# Mutating a minibinder against a Fido domain-containing protein

Our target was a Fido domain-containing protein from Gammaproteobacteria.

Target sequence: MIAPPRELQEARNAIKVYDQFDDWSATEEQHLLSAHRLLMSALVDDAGLYRCGNVGVMNNDKVVYMAPPANQVHRLMSNLFAWLKSTNQHPLIVRAVFHYEFEFIHPFSDGNGRMGRLWQSLILSQWRPLLAQLPVESMVHARKIEYYQALNASTRQSDSAPFIEFMLAAILALINDYAGVDTPQVTPPRYPPGHPPGCEPPVSVECRSGAA

Starting binder sequence: MKLTSFIVDEDPDSGTRTVRFNYEDDEDDYEDEDFYLIYGGLYVNLDPSDSREEIIRKIRRALRYLLRDSGGSDDENEERVDRILAAVLELLQ

Folding the sequences together gives this model.
Amino acid sequence: MIAPPRELQEARNAIKVYDQFDDWSATEEQHLLSAHRLLMSALVDDAGLYRCGNVGVMNNDKVVYMAPPANQVHRLMSNLFAWLKSTNQHPLIVRAVFHYEFEFIHPFSDGNGRMGRLWQSLILSQWRPLLAQLPVESMVHARKIEYYQALNASTRQSDSAPFIEFMLAAILALINDYAGVDTPQVTPPRYPPGHPPGCEPPVSVECRSGAA
Amino acid sequence: MKLTSFIVDEDPDSGTRTVRFNYEDDEDDYEDEDFYLIYGGLYVNLDPSDSREEIIRKIRRALRYLLRDSGGSDDENEERVDRILAAVLELLQ
């Protein structure tokens, strides 16, 4: 079998994914599966399908957390997309909550990090198209330790606020560095720690109660 | 080498289990009697008849191979192997 080196296959897949970026709706679960199929084509046997195996997520040879059992993934993802379709929260909050819940569910056998970052860009593009061009993936790579610390803190506390605060602060820093971006009239509100009264709870918190 | 995740999967028909380690670094394809590498993943096939000791041996061999160029002392590398192995064994239950 003649296969290209992994780097070349990943680059080809990324080009195909971003060529179709404007055709996908962030709220359509089938579009997520289609994007994963393109992104992971010829890299895994189950591209475009949720995982059947149970997963431990790692960073620097340390296990960060154990993802929900595979038999919960379809239900958890369906609930996440139902929430995404119905939420009235600010798009900056929505994308951060989606990104946190997506990474926690860890629905695919591989490519979850790239998919999560792709989807937050897709969500932002519906609000401010210029913001979809921010180099969020490079920022995450540059601040990988902080990224996983915030994710782990959110998991330990069963609270998305630490992750949301990190991601919002990091995006603000990118905006300040990226010349030519107009300052928004409305500053996104800080998401307070914990589960504040009157706020819609994150969907996956209830779904995770048996997985932790 | 940077591990990003591991997956424990089971074929419901045969009962064969597979442990896959995902990682970011480039590695050439490789095949050993107990594991193989392709497309940035290391796969360990576990027969239903494998004893717990055989399962541990196979996974430990695979992890030592993956971490062979990580630097650090022999003791540090074995601690890394032991931590990952314990987490994998938890999912195999």
């Amino acid at each position: 079998m003649i296969a290209p080196p992994r780097e070349l296959q990943e680059a080809r897949n990324a080009i195909k994914v971003y060529d179709q970026f404007d055709d996908w709706s962030a709220t359509e679960e089938q579009h997520l599966l289609s994007a994963h199929r393109l992104l992971m084509s010829a890299l895994v046997d189950d591209a475009g399908l949720y995982r059947c195996g149970n997963v431990g997520v790692m960073n620097n040879d340390k296990v960060v957390y154990m993802a929900p059992p595979a038999n919960q993934v379809h239900r958890l993802m369906s609930n996440l997309f139902a929430w995404l379709k119905s939420t009235n929260q600010h798009p900056l909050i929505v994308r951060a909550v989606f990104h946190y819940e997506f990474e926690f569910i860890h629905p695919f056998s591989d490519g979850n990090g790239r998919m999560g970052r792709l989807w937050q860009s897709l969500i932002l593009s519906q609000w401010r198209p210029l913001l979809a061009q921010l180099p969020v993936e490079s920022m995450v790579h540059a601040r990988k330790i902080e990224y996983y610390q915030a994710l782990n803190a959110s998991t330990r506390q069963s609270d998305s606020a630490p992750f949301i605060e990190f991601m919002l602060a990091a995006i603000l820093a990118l905006i300040n560095d990226y010349a030519g971006v107009d300052t928004p009239q409305v500053t996104p509100p800080r998401y307070p720690p914990g589960h504040p009264p009157g706020c819609e709870p994150p969907v996956s918190v209830e779904c995770r109660s048996g997985a932790a | 080498m940077k591990l990003t995740s591991f997956i424990v999967d089971e074929d419901p028909d045969s009962g064969t289990r597979t442990v896959r380690f995902n990682y970011e670094d480039d590695e050439d394809d490789y095949e050993d009697e107990d594991f193989y590498l392709i497309y940035g993943g290391l796969y360990v096939n576990l027969d239903p008849s494998d004893s717990r000791e055989e399962i541990i041996r196979k996974i430990r061999r695979a992890l030592r191979y993956l971490l062979r160029d990580s630097g650090g002392s022999d003791d540090e590398n074995e601690e890394r192997v032991d931590r990952i192995l314990a987490a994998v064994l938890e999912l195999l239950q």

Every structure and every change in binding here came from prediction, not measurement.

## Round 1: F6A and E24Q

We begin with two mutations in the binder, F to A at position 6 and E to Q at position 24. Against the starting design, our first template, they were predicted to be very unfavorable for binding.

F6, on the binder's first strand, had lain against target G56, M58 and M66. Alanine kept the backbone hydrogen bond to G56 but lost the ring's packing, while the neutral glutamine at loop position 24 gave up a salt bridge to target K144. Either loss could have mattered, and the template stayed as it was.

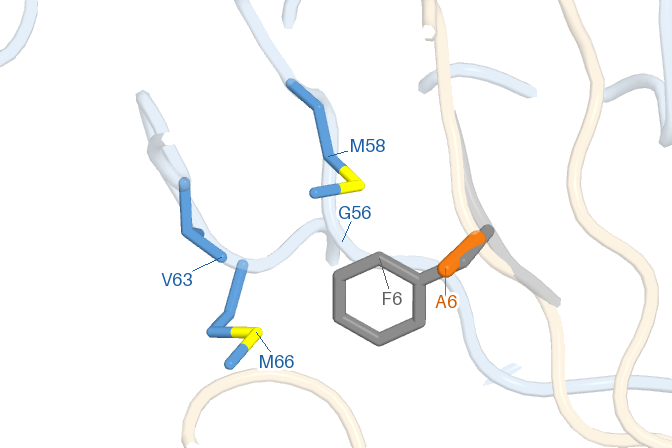
F6A near target G56, M58 and M66, with the old side chain in gray, the new one in orange and target residues in blue. Dashes in these pictures mark polar contacts in a single prediction; the discussion ignores those that don't recur across predictions.

## Round 2: S5R and Y39L

Next came S to R at position 5 and Y to L at position 39. Predicted affinity was severely compromised, and both were dropped.

In the template, S5 on the first strand only grazed the target, while loop residue Y39 rested against target A3 and L43 and hydrogen-bonded through its backbone to target R6. The variant could not be placed reliably on the target, so we have no new contacts to explain the result.

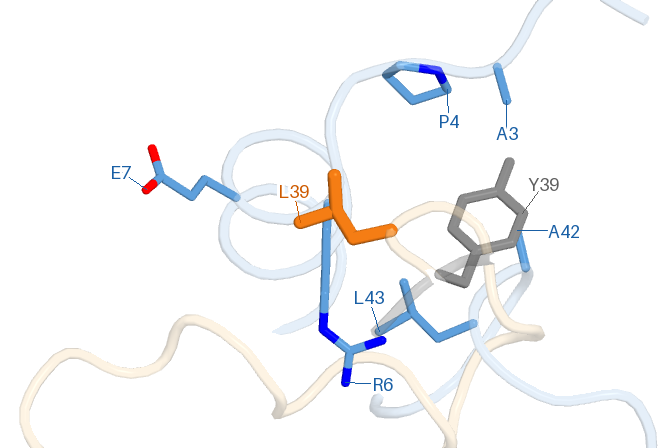
Y39L, with the variant laid onto the earlier design's pose, near target A3, R6 and L43.

## Round 3: D50L

This round changed D to L at position 50, in a binder loop. With that mutation, the target was expected to be held more tightly, and the variant became the template.

Neither residue made a lasting contact with the target. Elsewhere, binder K2 no longer sat close to the like charge of target K144, which may have eased repulsion, but nothing at position 50 itself explained the gain.

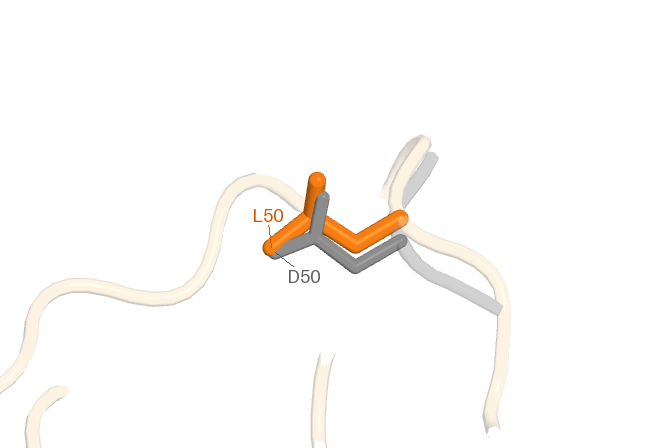
D50L, with no target residue near enough to be drawn.

## Round 4: I7V and G41Y

Now take I to V at position 7 together with G to Y at position 41. The predicted effect on binding was favorable, and both entered the template.

On the first strand, valine kept isoleucine's contacts with target G53, V55 and S109, losing only R51. On the fifth strand, where glycine had made no steady contact, tyrosine lay against target R6, V44 and D110 and hydrogen-bonded to D110. Binder R20 also gained a hydrogen bond to the backbone of target S109, and the backbone of binder G40 gained one to target R6. Tyrosine's broad ring and polar tip plausibly suited this partly greasy, partly charged patch, though it was not tested alone.

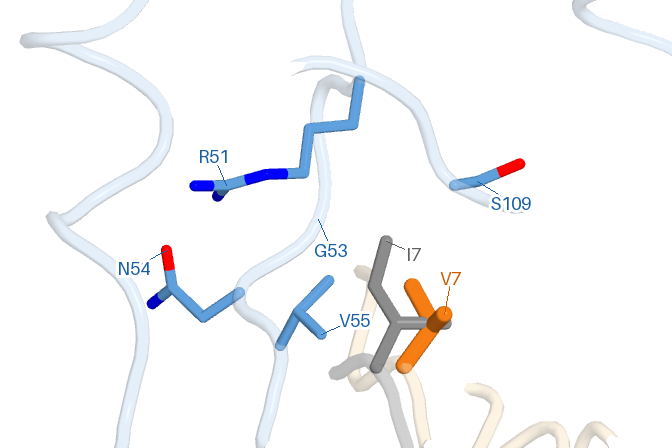
I7V beside target R51, G53, V55 and S109.

## Round 5: D9S

Farther along the first strand came D to S at position 9. Predicted affinity was essentially unaltered, so the template kept D9.

Aspartate had rested against target C52 and G53, whereas serine only brushed G53. Those contacts apparently contributed little.

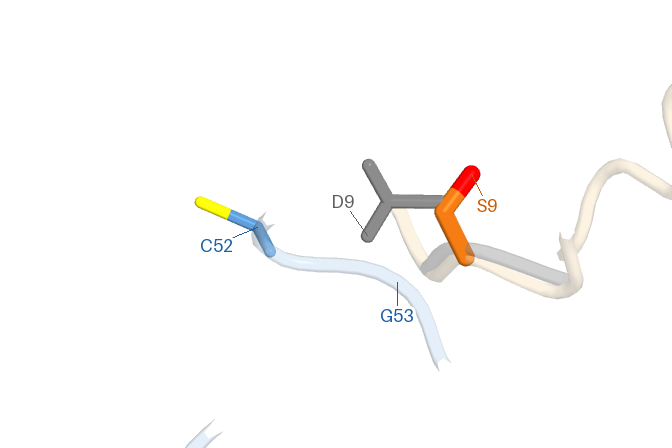
D9S beside target C52 and G53.

## Round 6: K2E and Y41N

Here the mutations were K to E at position 2 and Y to N at position 41. The prediction was that the target would be held far more weakly, and neither was kept.

Binder E2 formed a new salt bridge with target K144. But the short asparagine hardly reached target R6, V44 and D110, and the hydrogen bonds that binder R20 and G40 had gained in round 4 disappeared. Losing the ring probably outweighed any benefit of the charge pair.

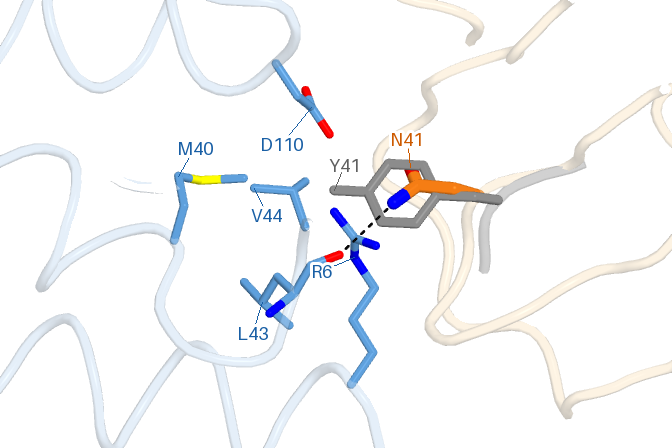
Y41N among target R6, L43, V44 and D110.

## Round 7: V7M and I84M

This round introduced two methionines, V to M at position 7 and I to M at position 84. They were computed to be unfavorable for binding, and the template stood.

Binder M7 still met target G53, V55 and S109, and binder M84, on the second helix, still met target M58 and D61. Binder L3 even added a backbone hydrogen bond with target N60. The contacts did not explain the decline, although flexible methionines may cost more to fix in place than branched side chains.

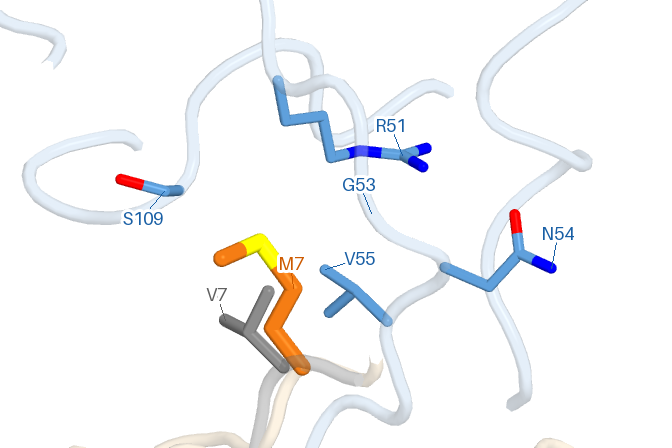
V7M beside target G53, V55 and S109.

## Round 8: I38K and R83E

Then came I to K at position 38 and R to E at position 83. Predicted affinity was improved, and this pair joined the template.

Position 38, on the fourth strand, had no steady target contact before or after. On the second helix, R83 had skimmed target D61, and glutamate made no lasting contact. The differences lay elsewhere: the backbone of binder L3 gained a hydrogen bond to target D61, and binder Y41 and the Y39 backbone bonded to target R6 as G40 let go of it. The benefit may have been indirect, and we cannot assign it to either mutation.

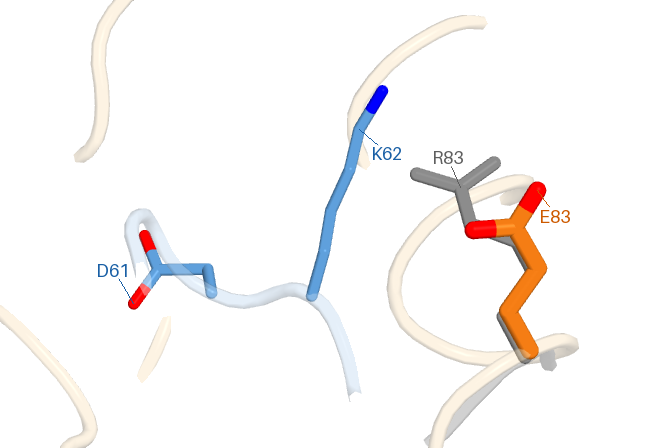
R83E near target D61 and K62.

## Round 9: Y39R and Y41R

What about Y to R at both positions 39 and 41? The target was expected to be held about equally tightly, and the tyrosines stayed.

Binder R39 lost tyrosine's hydrogen bond to the backbone of target P4, but kept contact with L43 and formed a salt bridge with D45. Binder R41 paired with target D110, yet lost V44 and brought positive charge close to R6. The gains and losses seem to have cancelled.

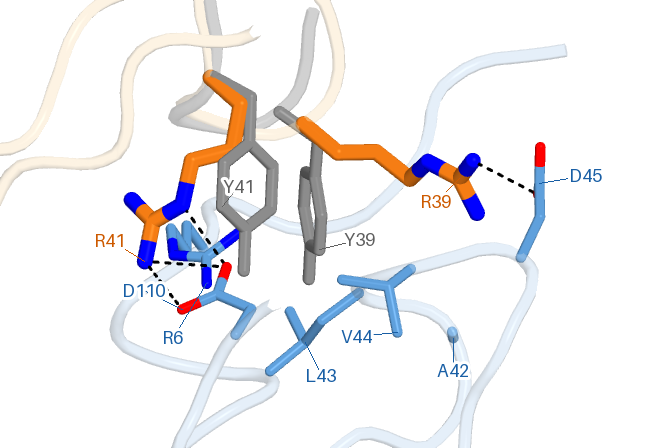
Y39R and Y41R, with the old binder laid onto the new pose, near target R6, L43, V44, D45 and D110.

## Round 10: M1R and R20G

The next pair was M to R at position 1 and R to G at position 20. For binding, the prediction was strongly unfavorable, and both were discarded.

Position 1 only grazed target D61 either way. R20, on the binder's second strand, had hydrogen-bonded to both the backbone and side chain of target S109, and glycine did neither. Binder Y41 also lost its hold on target R6 and V44, suggesting that R20 helped support the neighboring patch.

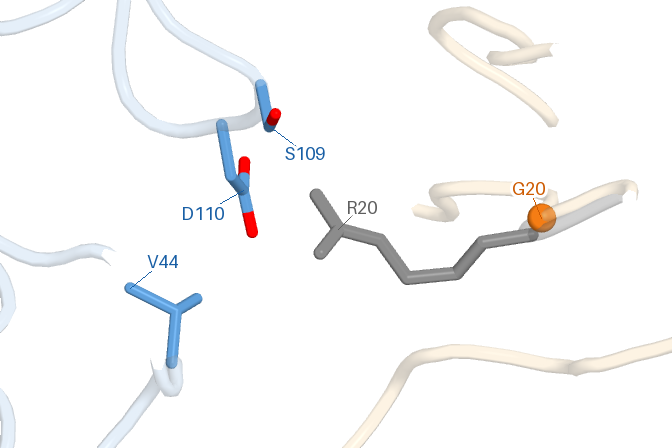
R20G near target V44, S109 and D110.

## Round 11: G40D

Between the two tyrosines, the binder loop received G to D at position 40. Computed affinity was much the same, and G40 remained.

Aspartate leaned against target R6, which glycine had scarcely reached. Despite the opposite charges, no salt bridge appeared, which may be why the added contact counted for little.

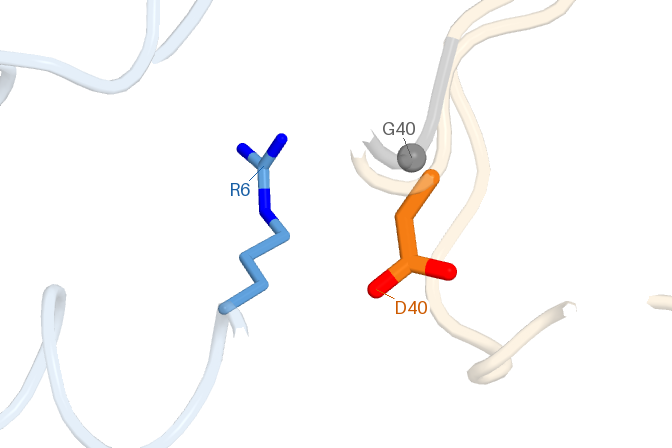
G40D beside target R6.

## Round 12: F6I and Y39L

This round combined F to I at position 6 with Y to L at position 39. In the prediction, adopting them meant holding the target more weakly, so the template was unchanged.

Binder I6 kept the backbone bond to target G56 and the contact with M58, but no longer covered G56 or M66. Binder L39 lost the hydrogen bonds to target P4 and R6 and only skimmed L43. Binder Y23 and D26 picked up contacts with target R6, while binder L3, V7 and Y41 each lost some of theirs. These aliphatic side chains apparently could not stand in for both rings at once.

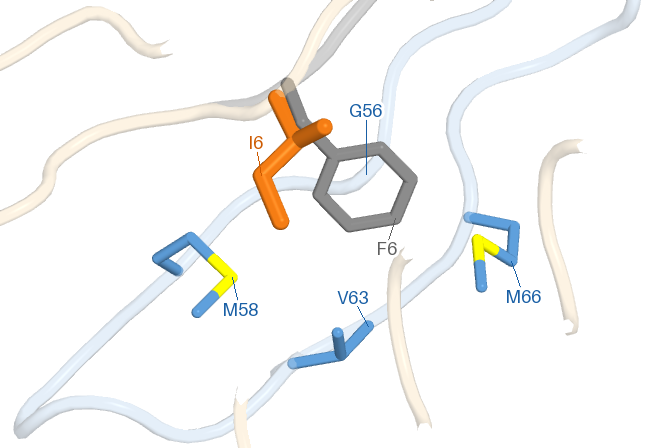
F6I near target G56, M58 and M66.

## Round 13: V7I and D9S

Two familiar residues returned with V to I at position 7 and D to S at position 9. No appreciable effect on binding was predicted, and neither was carried forward.

Isoleucine regained target R51, and serine again only brushed target G53. Since D9S alone had been neutral, valine and isoleucine looked roughly interchangeable. That pointed, indirectly, to Y41 as the likelier source of the gain in round 4.

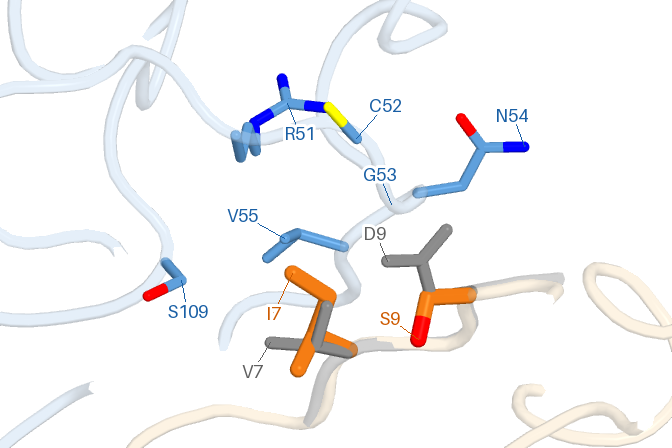
V7I and D9S along target R51, C52, G53, V55 and S109.

## Round 14: I55A

In the binder's first helix came I to A at position 55. Modelled affinity was effectively unaltered, and the template kept I55.

Neither side chain engaged the target steadily, which fit the lack of change.

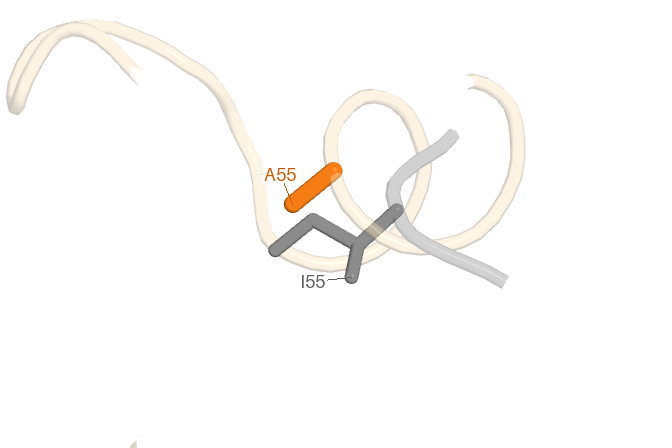
I55A, with no target residue close enough to appear.

## Round 15: V7Y and R20T

Now consider V to Y at position 7 and R to T at position 20. With these in place, the target was expected to be held far more weakly, and the pair was set aside.

Binder Y7 kept valine's contacts, reached target R51 and hydrogen-bonded to the backbones of C52 and G53. However, binder T20 lost the bonds to target S109, and binder D9 slipped off target G53. As in round 10, losing the long arginine was a plausible cause, though the bulky tyrosine may have contributed.

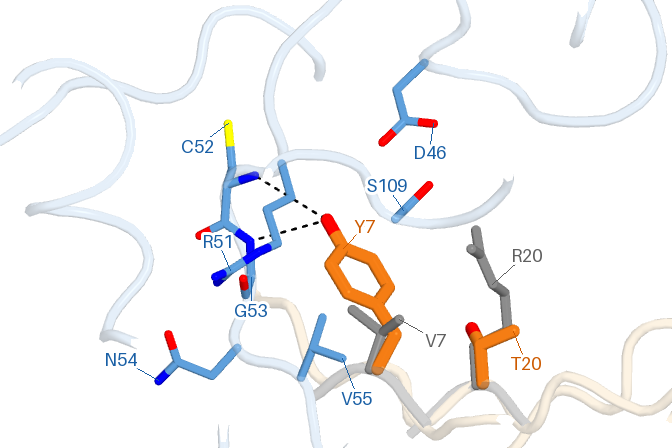
V7Y and R20T near target R51, C52, G53, V55 and S109.

## Round 16: F6L and D25N

Here we had F to L at position 6 and D to N at position 25. The computed effect on binding was highly unfavorable, and the template stood.

Binder L6 kept the backbone bond to target G56 and touched M58, but lost the ring's packing against G56 and M66. Loop position 25 made no steady contact in either form. Farther away, binder Y41 lost its packing with target V44 and D110, and binder L67 left target D61. Once again, a smaller side chain at position 6 seemed a poor substitute.

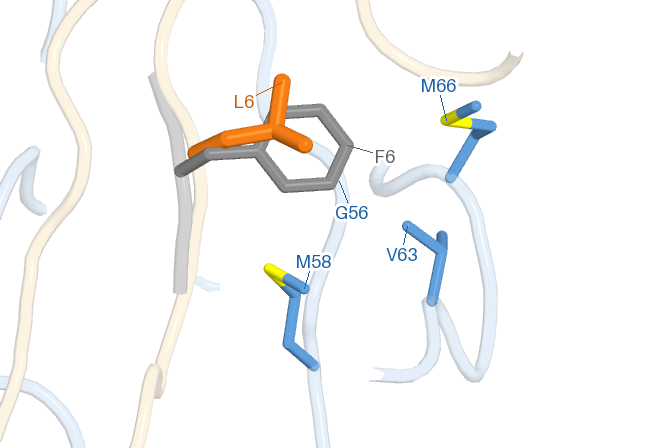
F6L near target G56, M58 and M66.

## Round 17: T4I

On the first strand came T to I at position 4. Predicted affinity was compromised, so T4 stayed.

Both residues made the same backbone hydrogen bond with target M58, leaving the decline unexplained by contacts. Perhaps the smaller, polar threonine better suited its surroundings.

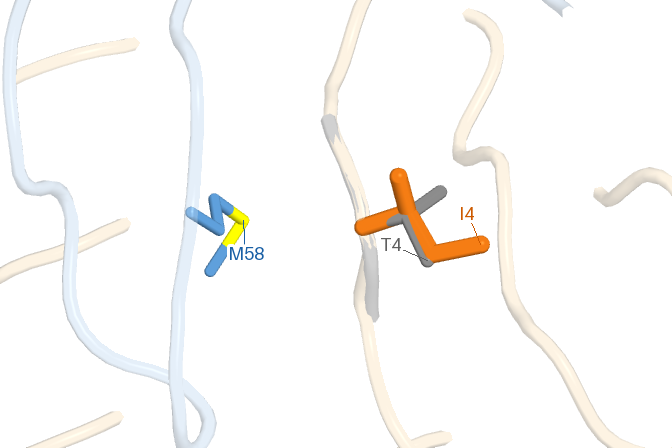
T4I beside target M58.

## The final design: I7V, I38K, G41Y, D50L and R83E

The best design overall was the template from round 8, which was predicted to bind far better than the starting design.

Final binder sequence: MKLTSFVVDEDPDSGTRTVRFNYEDDEDDYEDEDFYLKYGYLYVNLDPSLSREEIIRKIRRALRYLLRDSGGSDDENEERVDEILAAVLELLQ

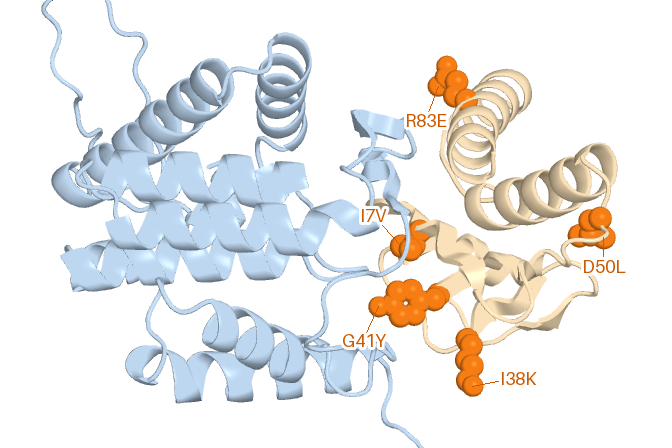
The whole final complex, with the target in pale blue, the binder in pale orange and the side chains that differ from the start as orange spheres.

## What this target wants from a binder

So what should you take away? The predictions favored a binder strand paired with the target's own, with backbone hydrogen bonds from binder T4, F6 and V8 to target M58, G56 and N54. Along it they favored threonine over isoleucine at position 4, valine or isoleucine at position 7, and phenylalanine at position 6, whose ring could lie over the target's glycine and reach both methionines. Binder I84, A87 and L91 added hydrophobic contacts from the second helix.

Beside that strand, they favored a long hydrogen-bond donor, binder R20, reaching target S109. At binder positions 39 and 41 they favored large side chains able both to pack and to make polar contacts around target R6, L43 and D110. Tyrosines served, and a pair of arginines did about as well. Binder L50 and the K38 and E83 pair were also favored, without steady target contacts, while the mutations at positions 9, 40 and 55 made little difference.

The main thing to avoid, by these predictions, was shrinking binder F6, R20, Y39 or Y41. Each such mutation came with a partner, so the individual blame remains an inference, but every variant containing one fell behind its template, even when it gained a salt bridge or hydrogen bonds elsewhere.